A nanobody against the Stenotrophomonas immunity protein CdiI

The surface covered by this nanobody was made largely of loops, with exposed aromatic side chains lying among acidic ones and short stretches of strand and helix alongside. It belonged to CdiI, a ribonuclease toxin immunity protein from an unclassified Stenotrophomonas. All structures and outcomes here were computed, not measured, with each effect judged by comparing predicted interfaces.

Target sequence: MYIQNKYLFEERPDTSNPAWIVKRYFDEVYDSGHFVHVVSLLAKRWGYTTDDVACHFPDHDSFFEEDRFEGVQFIVALPLPQPDEVVVSDAEFVAWLQESCRRYLLKHPSDEAEISEALGQLATWFIPER

Starting nanobody: EVQLVESGGGLVQPGGSLRLSCAASGFTIRTYAMAWFRQAPGKEREGVSGIKVLTGRTYYADSVKGRFTISSDNAKNTVYLQMNSLRPEDTAVYYCARVASLAYKQSEEDRKTYWGKGTLVTVSS

Computed backbone of the complex, before any changes:
Amino acid sequence: MYIQNKYLFEERPDTSNPAWIVKRYFDEVYDSGHFVHVVSLLAKRWGYTTDDVACHFPDHDSFFEEDRFEGVQFIVALPLPQPDEVVVSDAEFVAWLQESCRRYLLKHPSDEAEISEALGQLATWFIPER
Amino acid sequence: EVQLVESGGGLVQPGGSLRLSCAASGFTIRTYAMAWFRQAPGKEREGVSGIKVLTGRTYYADSVKGRFTISSDNAKNTVYLQMNSLRPEDTAVYYCARVASLAYKQSEEDRKTYWGKGTLVTVSS
């Protein structure tokens, strides 16, 4: 009998490092049971937001001036008394998405084809360095 | 079905106050950006105020800063616009909107701004 834990990254966040926000985002998405679907959204720069966490892409035509940032924004709202956030570069975002998928596939190897197809959407916009 | 129903408009004298309400149905406002726009006769529709409900961050047009306050109530799925110190130039039809934004895009439906039918505010002596 094999029991999977509900975290890809960490049960207890290290809040001294802003990367904890990114890890929490993917752990919440994993726990929701919608991980593969959310990867397909994020890979084509479609944000995904729950009552607890969010991942947002910039919109330079937005009504809200704060949406005119560079990179990718991650937010943890609940259970914090005040939301906390981090903005990472496009390259950092892709690396986090790929690492979360790698950890997911260790637990769910039968989903490899679906994850590969979802990650294939990155090619529509992301040009890796060298 | 996404629906936005504004209420609270009316006739008010300069210097008066009104509170607009926008009751949302068909979605939960918490994960979206909500806004008030207005359109005066013969003018383009313009943004007045907005709120990102998840974080509580707000936006105000310069012309209304200090006079108008946007807020939300997740339990009632409702957004409010408190309008104080009203002026004749605030006369317009006020529209509630769920704002399209790539920052919040989760589906094709999120690529559209959804509008209420509007509520008329007239500021006149």

Numbering runs sequentially along each chain and follows no antibody scheme. In the starting model, the binder's CDR1 and CDR2 met the target's Asp51 from either side, while CDR2 also reached the acidic Glu66, Asp67 and Glu85. The target's Phe63 and Phe64 rested against both CDRs and the framework residue Phe37. CDR3 ran along the target's Trp46 to Tyr48, His56 and Asp59. Each round was compared with the reference, the best design up to that point, which at first was the starting nanobody.

Round 1. R30I/K52P/L54G/R57S ranked far lower than the reference. The binder's Arg30 had formed a salt bridge with target Asp51, while its Lys52 and Arg57 had paired with the acidic patch around Glu66. The mutations removed these positive charges, along with the leucine that lay against target Asp51 and Ala77. The variant could not be placed reliably, plausibly because so much charge complementarity went at once.

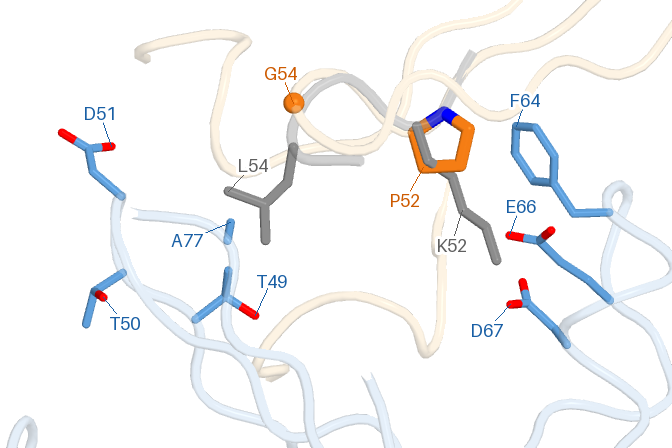
K52P and L54G overlaid on the reference pose near target Asp51, Phe64, Glu66 and Asp67, with old side chains gray, new ones orange and target residues blue. These views use one predicted model apiece and draw its polar contacts as dashes; some don't hold up in repeat predictions, and the text doesn't count them.

Round 2. R30M/T31E/K52E also ranked far lower, with no dependable binding mode. Methionine could not keep Arg30's salt bridge to target Asp51, and Glu31 brought a negative charge to the same neighborhood. Glu52 reversed the charge that had faced target Glu66 and Asp67, so repulsion was a likely contributor.

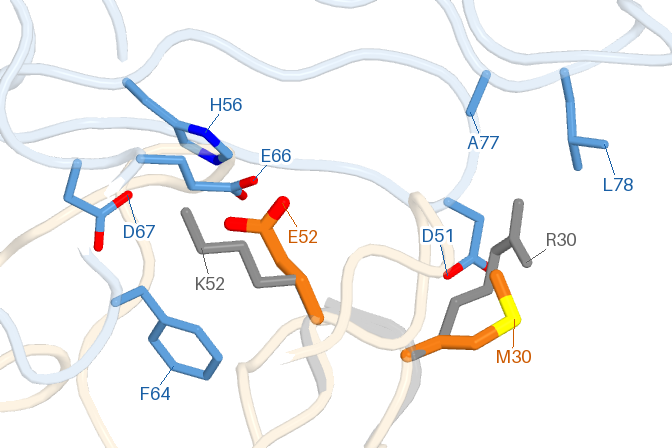
K52E and R30M overlaid on the reference pose, with target Asp51, Glu66, Asp67 and Leu78.

Round 3. With R30K/T31D/I51A/S101G, the design ranked far lower and its position was uncertain. Lysine kept the charge of binder Arg30 but lacked the guanidinium group, suited to bonding with both the side chain and backbone of target Asp51. Asp31 put an acid where threonine had met target Thr49 and Thr50. The binder's Ile51 and Ser101 had only grazed the target, though changing them could have altered CDR shape.

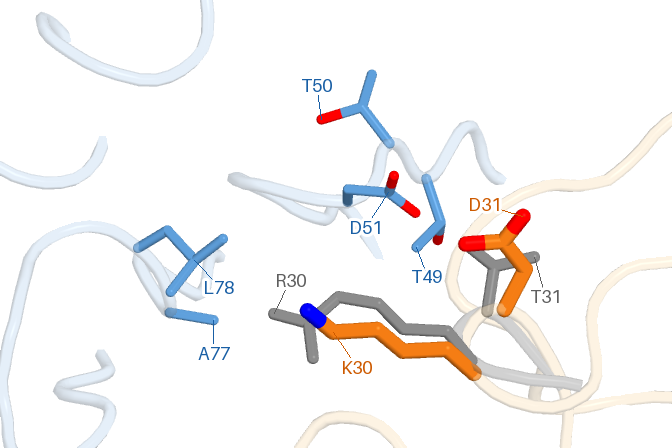
R30K and T31D overlaid on the reference pose beside target Thr49, Thr50 and Asp51.

Round 4. V99I/K105A/Q106E ranked about level with the reference and was not kept. Binder Lys105 had lain against target Trp46 and made a backbone hydrogen bond with Gly47, whereas alanine only brushed them. Glu106 kept the glutamine's contact with target Tyr48, and Ile99 made no lasting contact. These CDR3 positions appeared tolerant, even of a shift toward negative charge.

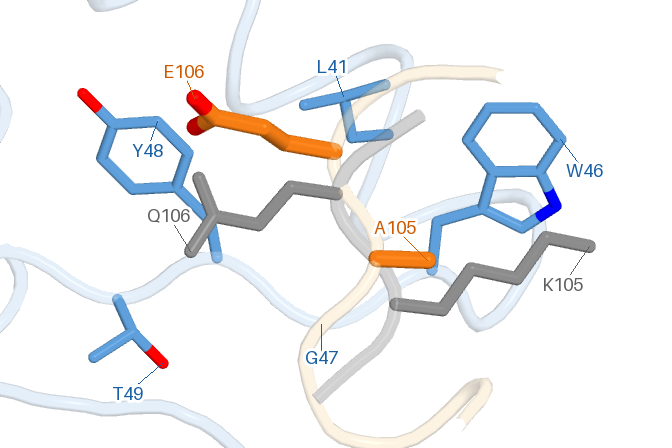
Q106E and K105A beside target Trp46, Gly47 and Tyr48.

Round 5. The combination R57I/L102F/A103G/S107K ranked far lower and gave no trustworthy pose. Isoleucine could not replace the salt bridges from binder Arg57 to target Glu66 and Glu85. In CDR3, Leu102 had contacted target Asp59 and Ala103 had rested on His56, while Ser107 was peripheral. A bulky ring next to a flexible glycine may have unsettled that loop.

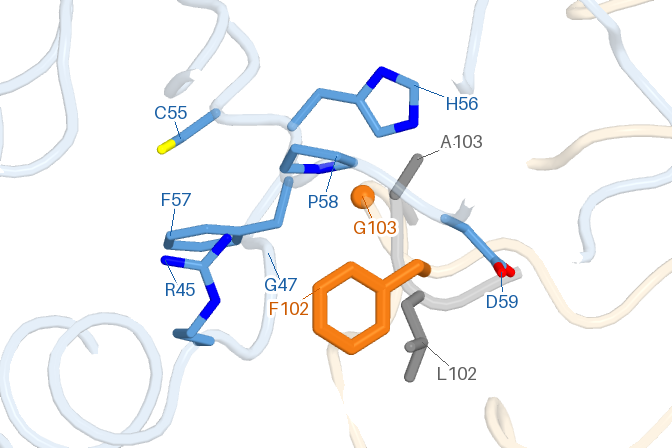
L102F and A103G near target His56, Phe57, Pro58 and Asp59.

Round 6. L54Q/T55N/S107A ranked far lower, again without a well-defined complex. The binder's Leu54 and Thr55 had together covered target Ala77, Ile75 and Pro83, a small nonpolar patch. Amide side chains suit such a surface poorly, which seemed a likelier explanation than the loss of binder Ser107's marginal contact with target Trp46.

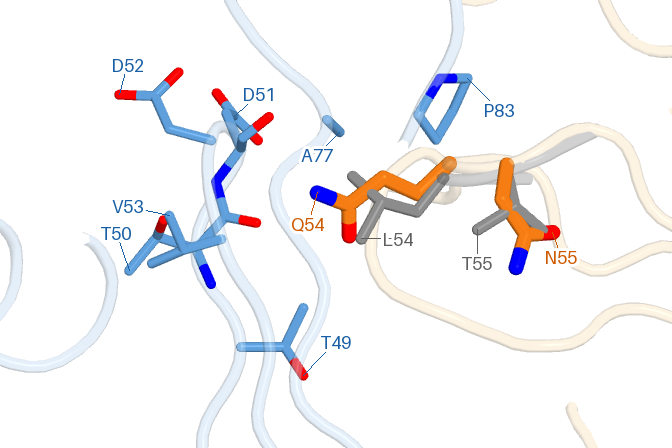
L54Q and T55N overlaid on the reference pose near target Asp51, Ala77 and Pro83.

Round 7. On its own, G50T ranked lower. The binder's glycine had only skimmed target Phe63 and Phe64, and threonine made firmer contact with Phe64. However, binder Ala33 lost Phe64, Ala35 lost Phe63 and Arg30 lost target Leu78, although binder Tyr59 gained Glu66. The added side chain probably took up room the aromatic pair needed to settle against the nanobody.

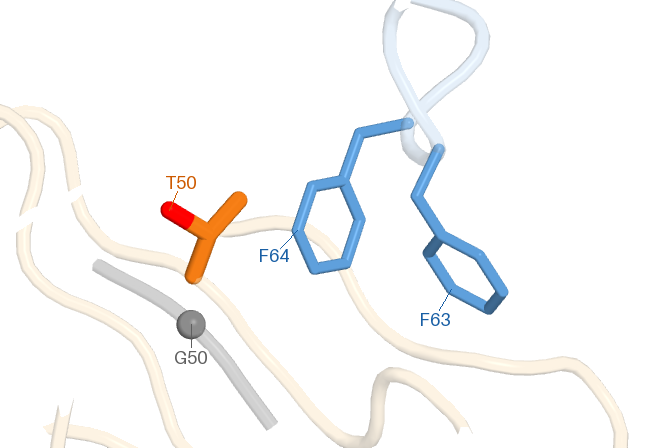
G50T next to target Phe63 and Phe64.

Round 8. R30T/L54F/A103V ranked far lower. Binder Phe54 spread over a broader surface than leucine had, including target Thr49, Val53 and Ile75, and Val103 stayed on target His56. But Thr30 hardly reached target Asp51, giving up the arginine's salt bridge and backbone hydrogen bond, and binder Thr31 lost target Thr50. The wider packing apparently could not make up for the weakened CDR1 contacts.

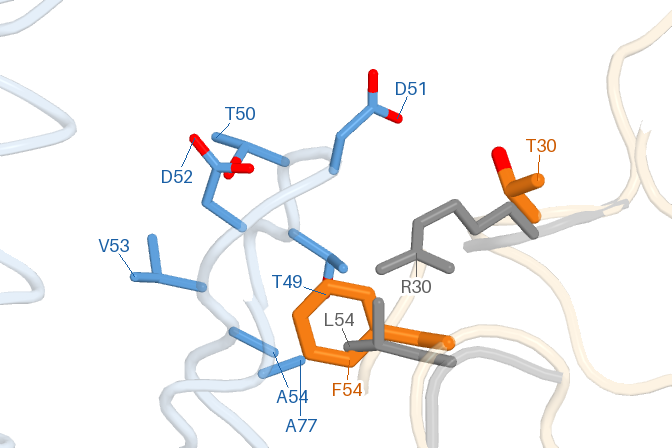
L54F and R30T with target Thr49 through Ala54 and Ala77.

Round 9. I51L/L54D/Y104K came out ranked far lower, and its placement was unresolved. Aspartate put a negative charge where binder Leu54 had touched target Asp51, a probable source of repulsion. Lysine removed the ring that binder Tyr104 had laid against target His56. The exchange at binder position 51, at the fringe of target Phe64, was chemically mild.

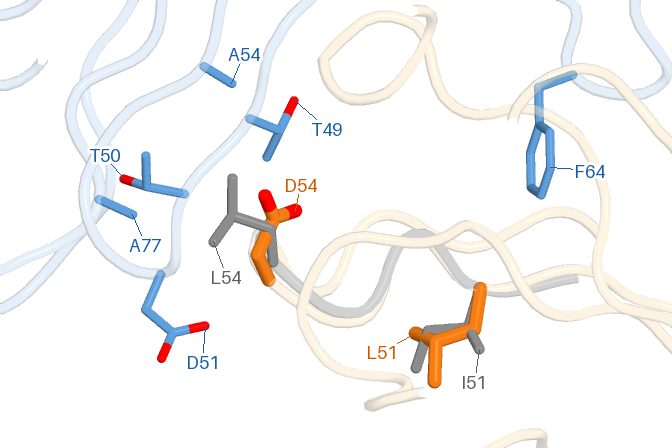
L54D and I51L overlaid on the reference pose near target Asp51, Phe64 and Ala77.

Round 10. The single mutation A35M ranked higher and became the reference. The binder's alanine had reached only target Phe63, whereas methionine contacted both Phe63 and Phe64. Its flexible, sulfur-containing side chain suits aromatic rings and probably filled spare room beside them. Binder Lys52 lost its packing against target Glu66, but the balance was favorable.

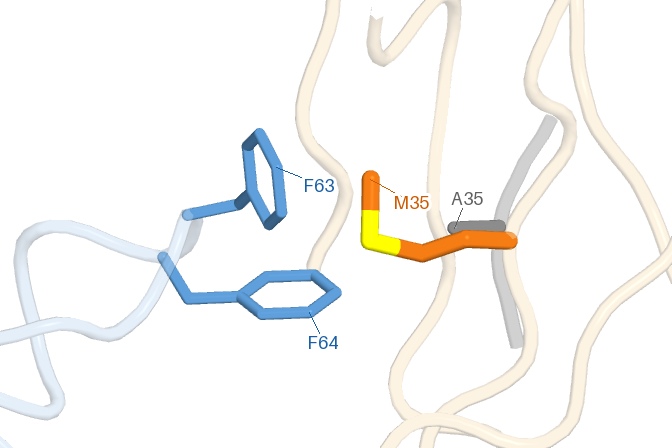
A35M beside target Phe63 and Phe64.

Round 11. A33W/L54R/R57K/T58M ranked far lower than the new reference, leaving no credible pose. Tryptophan may have been too large where binder Ala33 met target Phe64. Arg54 placed a long, charged group by target Ala77, and Lys57 altered the side chain that bridged to target Glu85. Binder Thr58 had been marginal, and no single cause could be separated out.

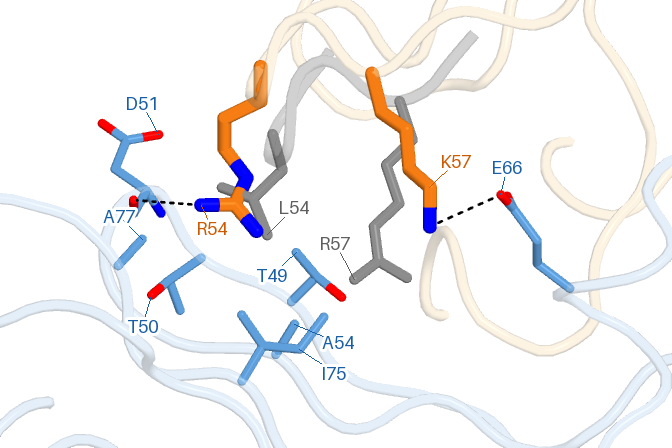
L54R and R57K near target Asp51, Glu66, Ile75 and Ala77.

Round 12. L54N/T55N/R57G ranked far lower as well. Binder Asn54 made no consistent contact, and Asn55 hydrogen-bonded to target Glu66 instead of covering Ile75 and Pro83. Gly57 gave up the salt bridge to target Glu85. Even the unchanged binder Arg30 lost target Asp51 and Leu78, suggesting that the nanobody had shifted once CDR2 left the nonpolar patch.

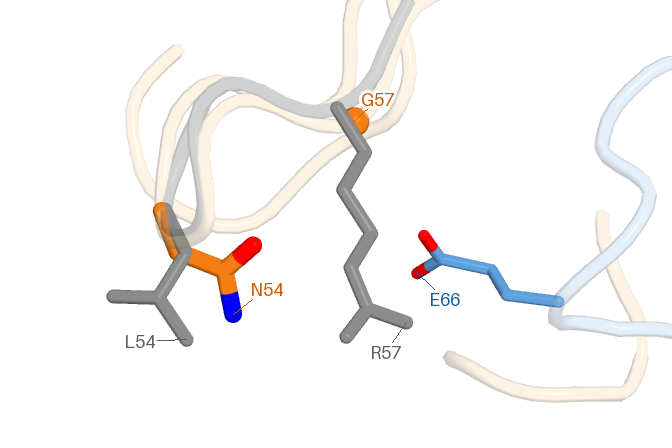
L54N and R57G near target Glu66, with the old binder overlaid on the new pose.

Round 13. T31R/L102S/A103N ranked higher and was carried forward with Met35. Binder Arg31 kept contact with target Thr50 and added a salt bridge to Asp51. Leu102 had been only loosely engaged in the reference, but Ser102 made a backbone hydrogen bond with target Gly47. Asn103 retained target His56 and bonded to the backbone of Phe57, while binder Gln106 gained a bond to the backbone of target Thr49. These polar links seemed to outweigh lost packing against target Leu78 and Phe64, though no one mutation could be credited.

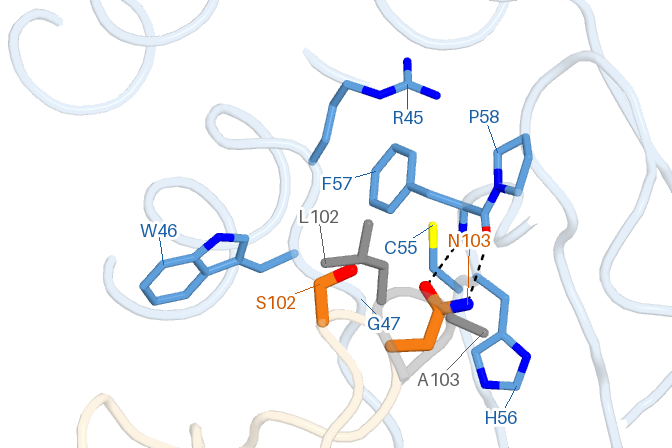
A103N and L102S beside target Trp46, Gly47, His56 and Phe57.

Round 14. Against that reference, R30Y/L54K/Y104H ranked far lower. Neither Tyr30 nor Lys54 held a steady contact, where the binder's arginine and leucine had both met target Asp51. His104 left target His56 and merely brushed Gly47. Binder Arg31 also lost target Thr50, and Thr55 lost Ile75 and Pro83, consistent with loosening across the CDRs.

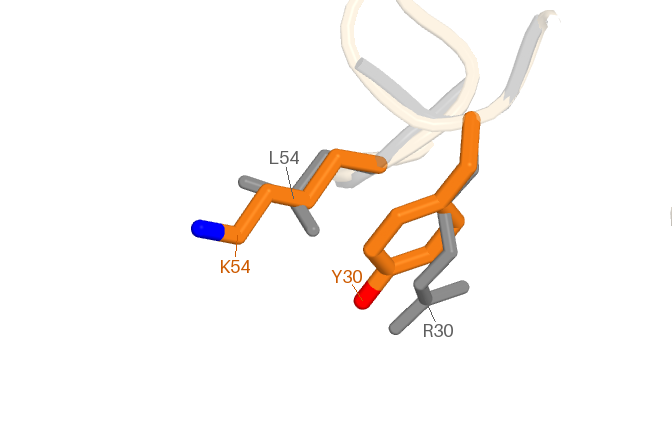
L54K and R30Y, with the old binder overlaid on the new pose and no target residue near enough to draw.

Round 15. R31S/I51L/R57S ranked lower. The binder's Ser31 and Ser57 hydrogen-bonded to target Asp51 and Glu66 respectively, but the arginines' salt bridges to Asp51 and Glu85 were gone. Leu51 remained marginal, and binder Thr55 lost target Pro83. Gains elsewhere, including binder Arg30 against target Leu78, did not compensate, perhaps because two short, neutral side chains complemented this acidic surface less well.

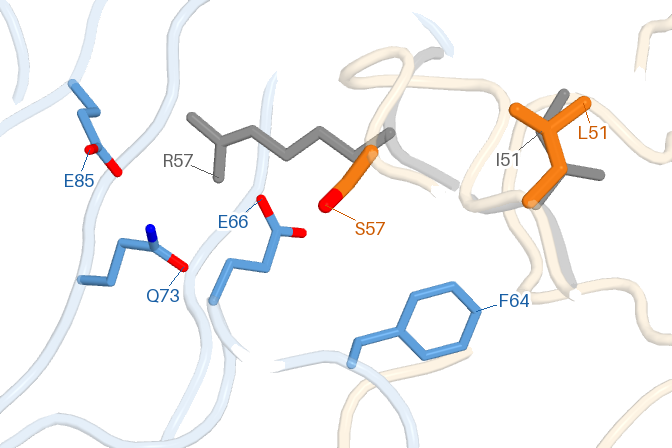
R57S and I51L with target Phe64, Glu66, Gln73 and Glu85.

Round 16. L54V/N103T/Q106R ranked far lower. Valine, though nonpolar, seemed too short to replace binder Leu54 and scarcely reached target Ala77. Thr103 kept target His56 but lost the asparagine's hydrogen bond to the Phe57 backbone. Arg106 abandoned target Tyr48 and Thr49, and binder Arg31 lost Thr50. Added positive charge was evidently no general remedy.

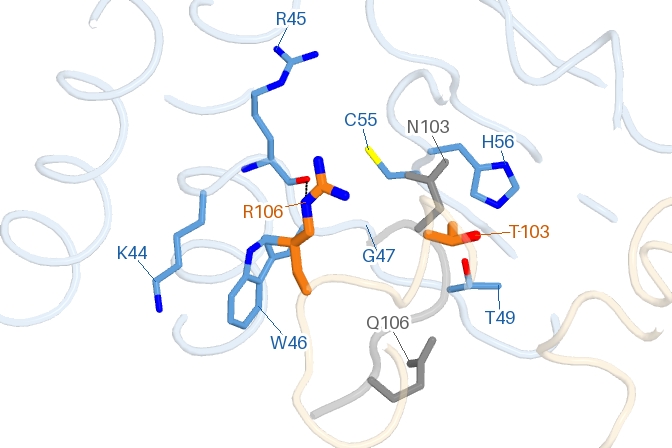
N103T and Q106R near target Trp46, Gly47, Thr49 and His56.

Round 17. R30H/R31M/G50K/Y59I ranked far lower. Binder His30 and Met31 still touched target Asp51 and Thr50, but without the arginines' polar bonds. Lys50 found a salt bridge to target Asp67, yet the binder's Ala33 and Lys52 lost target Phe64, and both Met35 and the new Ile59 missed Phe63. As in round 7, a side chain at binder position 50 may have crowded the aromatic pair.

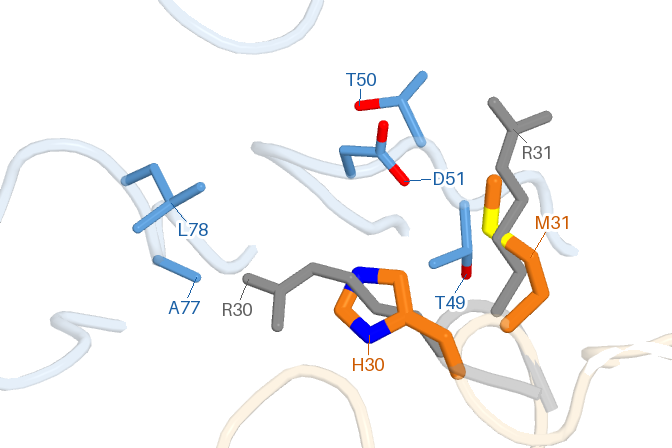
R31M and R30H beside target Thr50, Asp51 and Leu78.

Round 18. R57H/K105A/Q106E/R111Y ranked higher and became the reference. Binder His57 gave up the salt bridge to target Glu85 but hydrogen-bonded to Glu66. Ala105 and Tyr111 both lay against target Trp46, the tyrosine offering an aromatic partner, while Glu106 kept target Tyr48 but lost the bond to Thr49. The binder's Arg30, Met35 and Lys52 regained packing against target Leu78, Phe64 and Glu66, although Leu54 lost Asp51. K105A and Q106E had been part of a neutral variant in round 4, which hinted at His57 or Tyr111 as the source of the gain, but neither was tested alone.

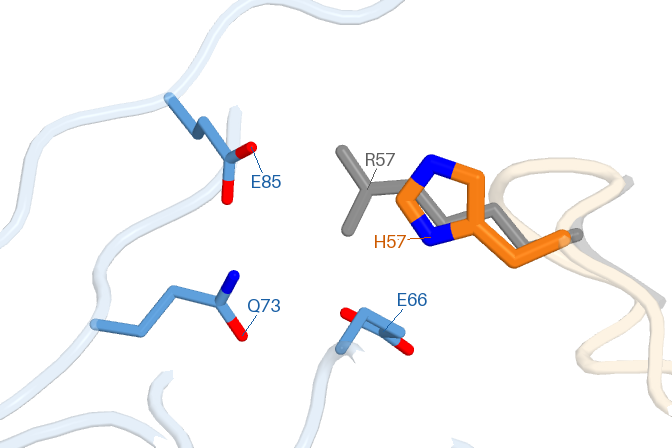
R57H with target Glu66, Gln73 and Glu85.

The design from round 18 was the best overall. It carried T31R/A35M/R57H/L102S/A103N/K105A/Q106E/R111Y, ranked far higher than the starting nanobody, and had a confidently predicted interface.

Final nanobody: EVQLVESGGGLVQPGGSLRLSCAASGFTIRRYAMMWFRQAPGKEREGVSGIKVLTGHTYYADSVKGRFTISSDNAKNTVYLQMNSLRPEDTAVYYCARVASSNYAESEEDYKTYWGKGTLVTVSS

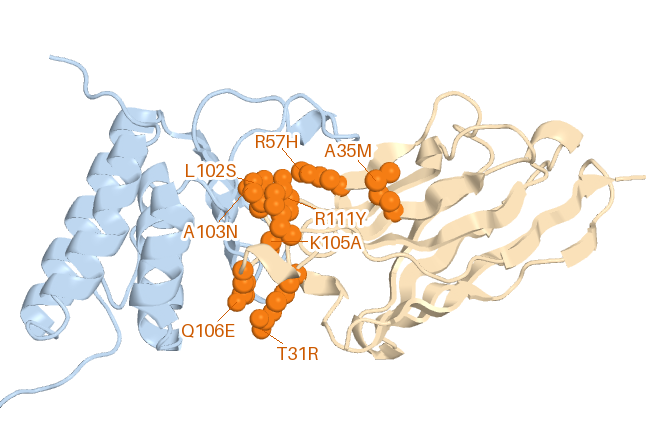
The whole final complex, with the target pale blue, the binder pale orange and side chains that differ from the start as orange spheres.

For this target, the predictions favored positive charge placed at particular acids: binder Arg30 and Arg31 at target Asp51, and binder Lys52 at Glu66 and Asp67. Histidine served at binder position 57, so the bridge to target Glu85 appeared dispensable. The target's Phe63 and Phe64 were best met by the binder's Ala33, Met35, Phe37 and Tyr59, with glycine leaving room at position 50. Binder Leu54 and Thr55 suited the target's Ala77, Ile75 and Pro83. In CDR3, the favored design used Ser102 and Asn103 to bond with the target backbone, Tyr104 against target His56, and Tyr111 against Trp46.

The predictions argued against acids at binder positions 31, 52 and 54, added bulk at position 50, and any of the replacements tried for Arg30 or Leu54. Only A35M and G50T were tested singly, so the other preferences remain inferences from combined mutations. Extra contact at one position was not enough when the surrounding interface lost its fit.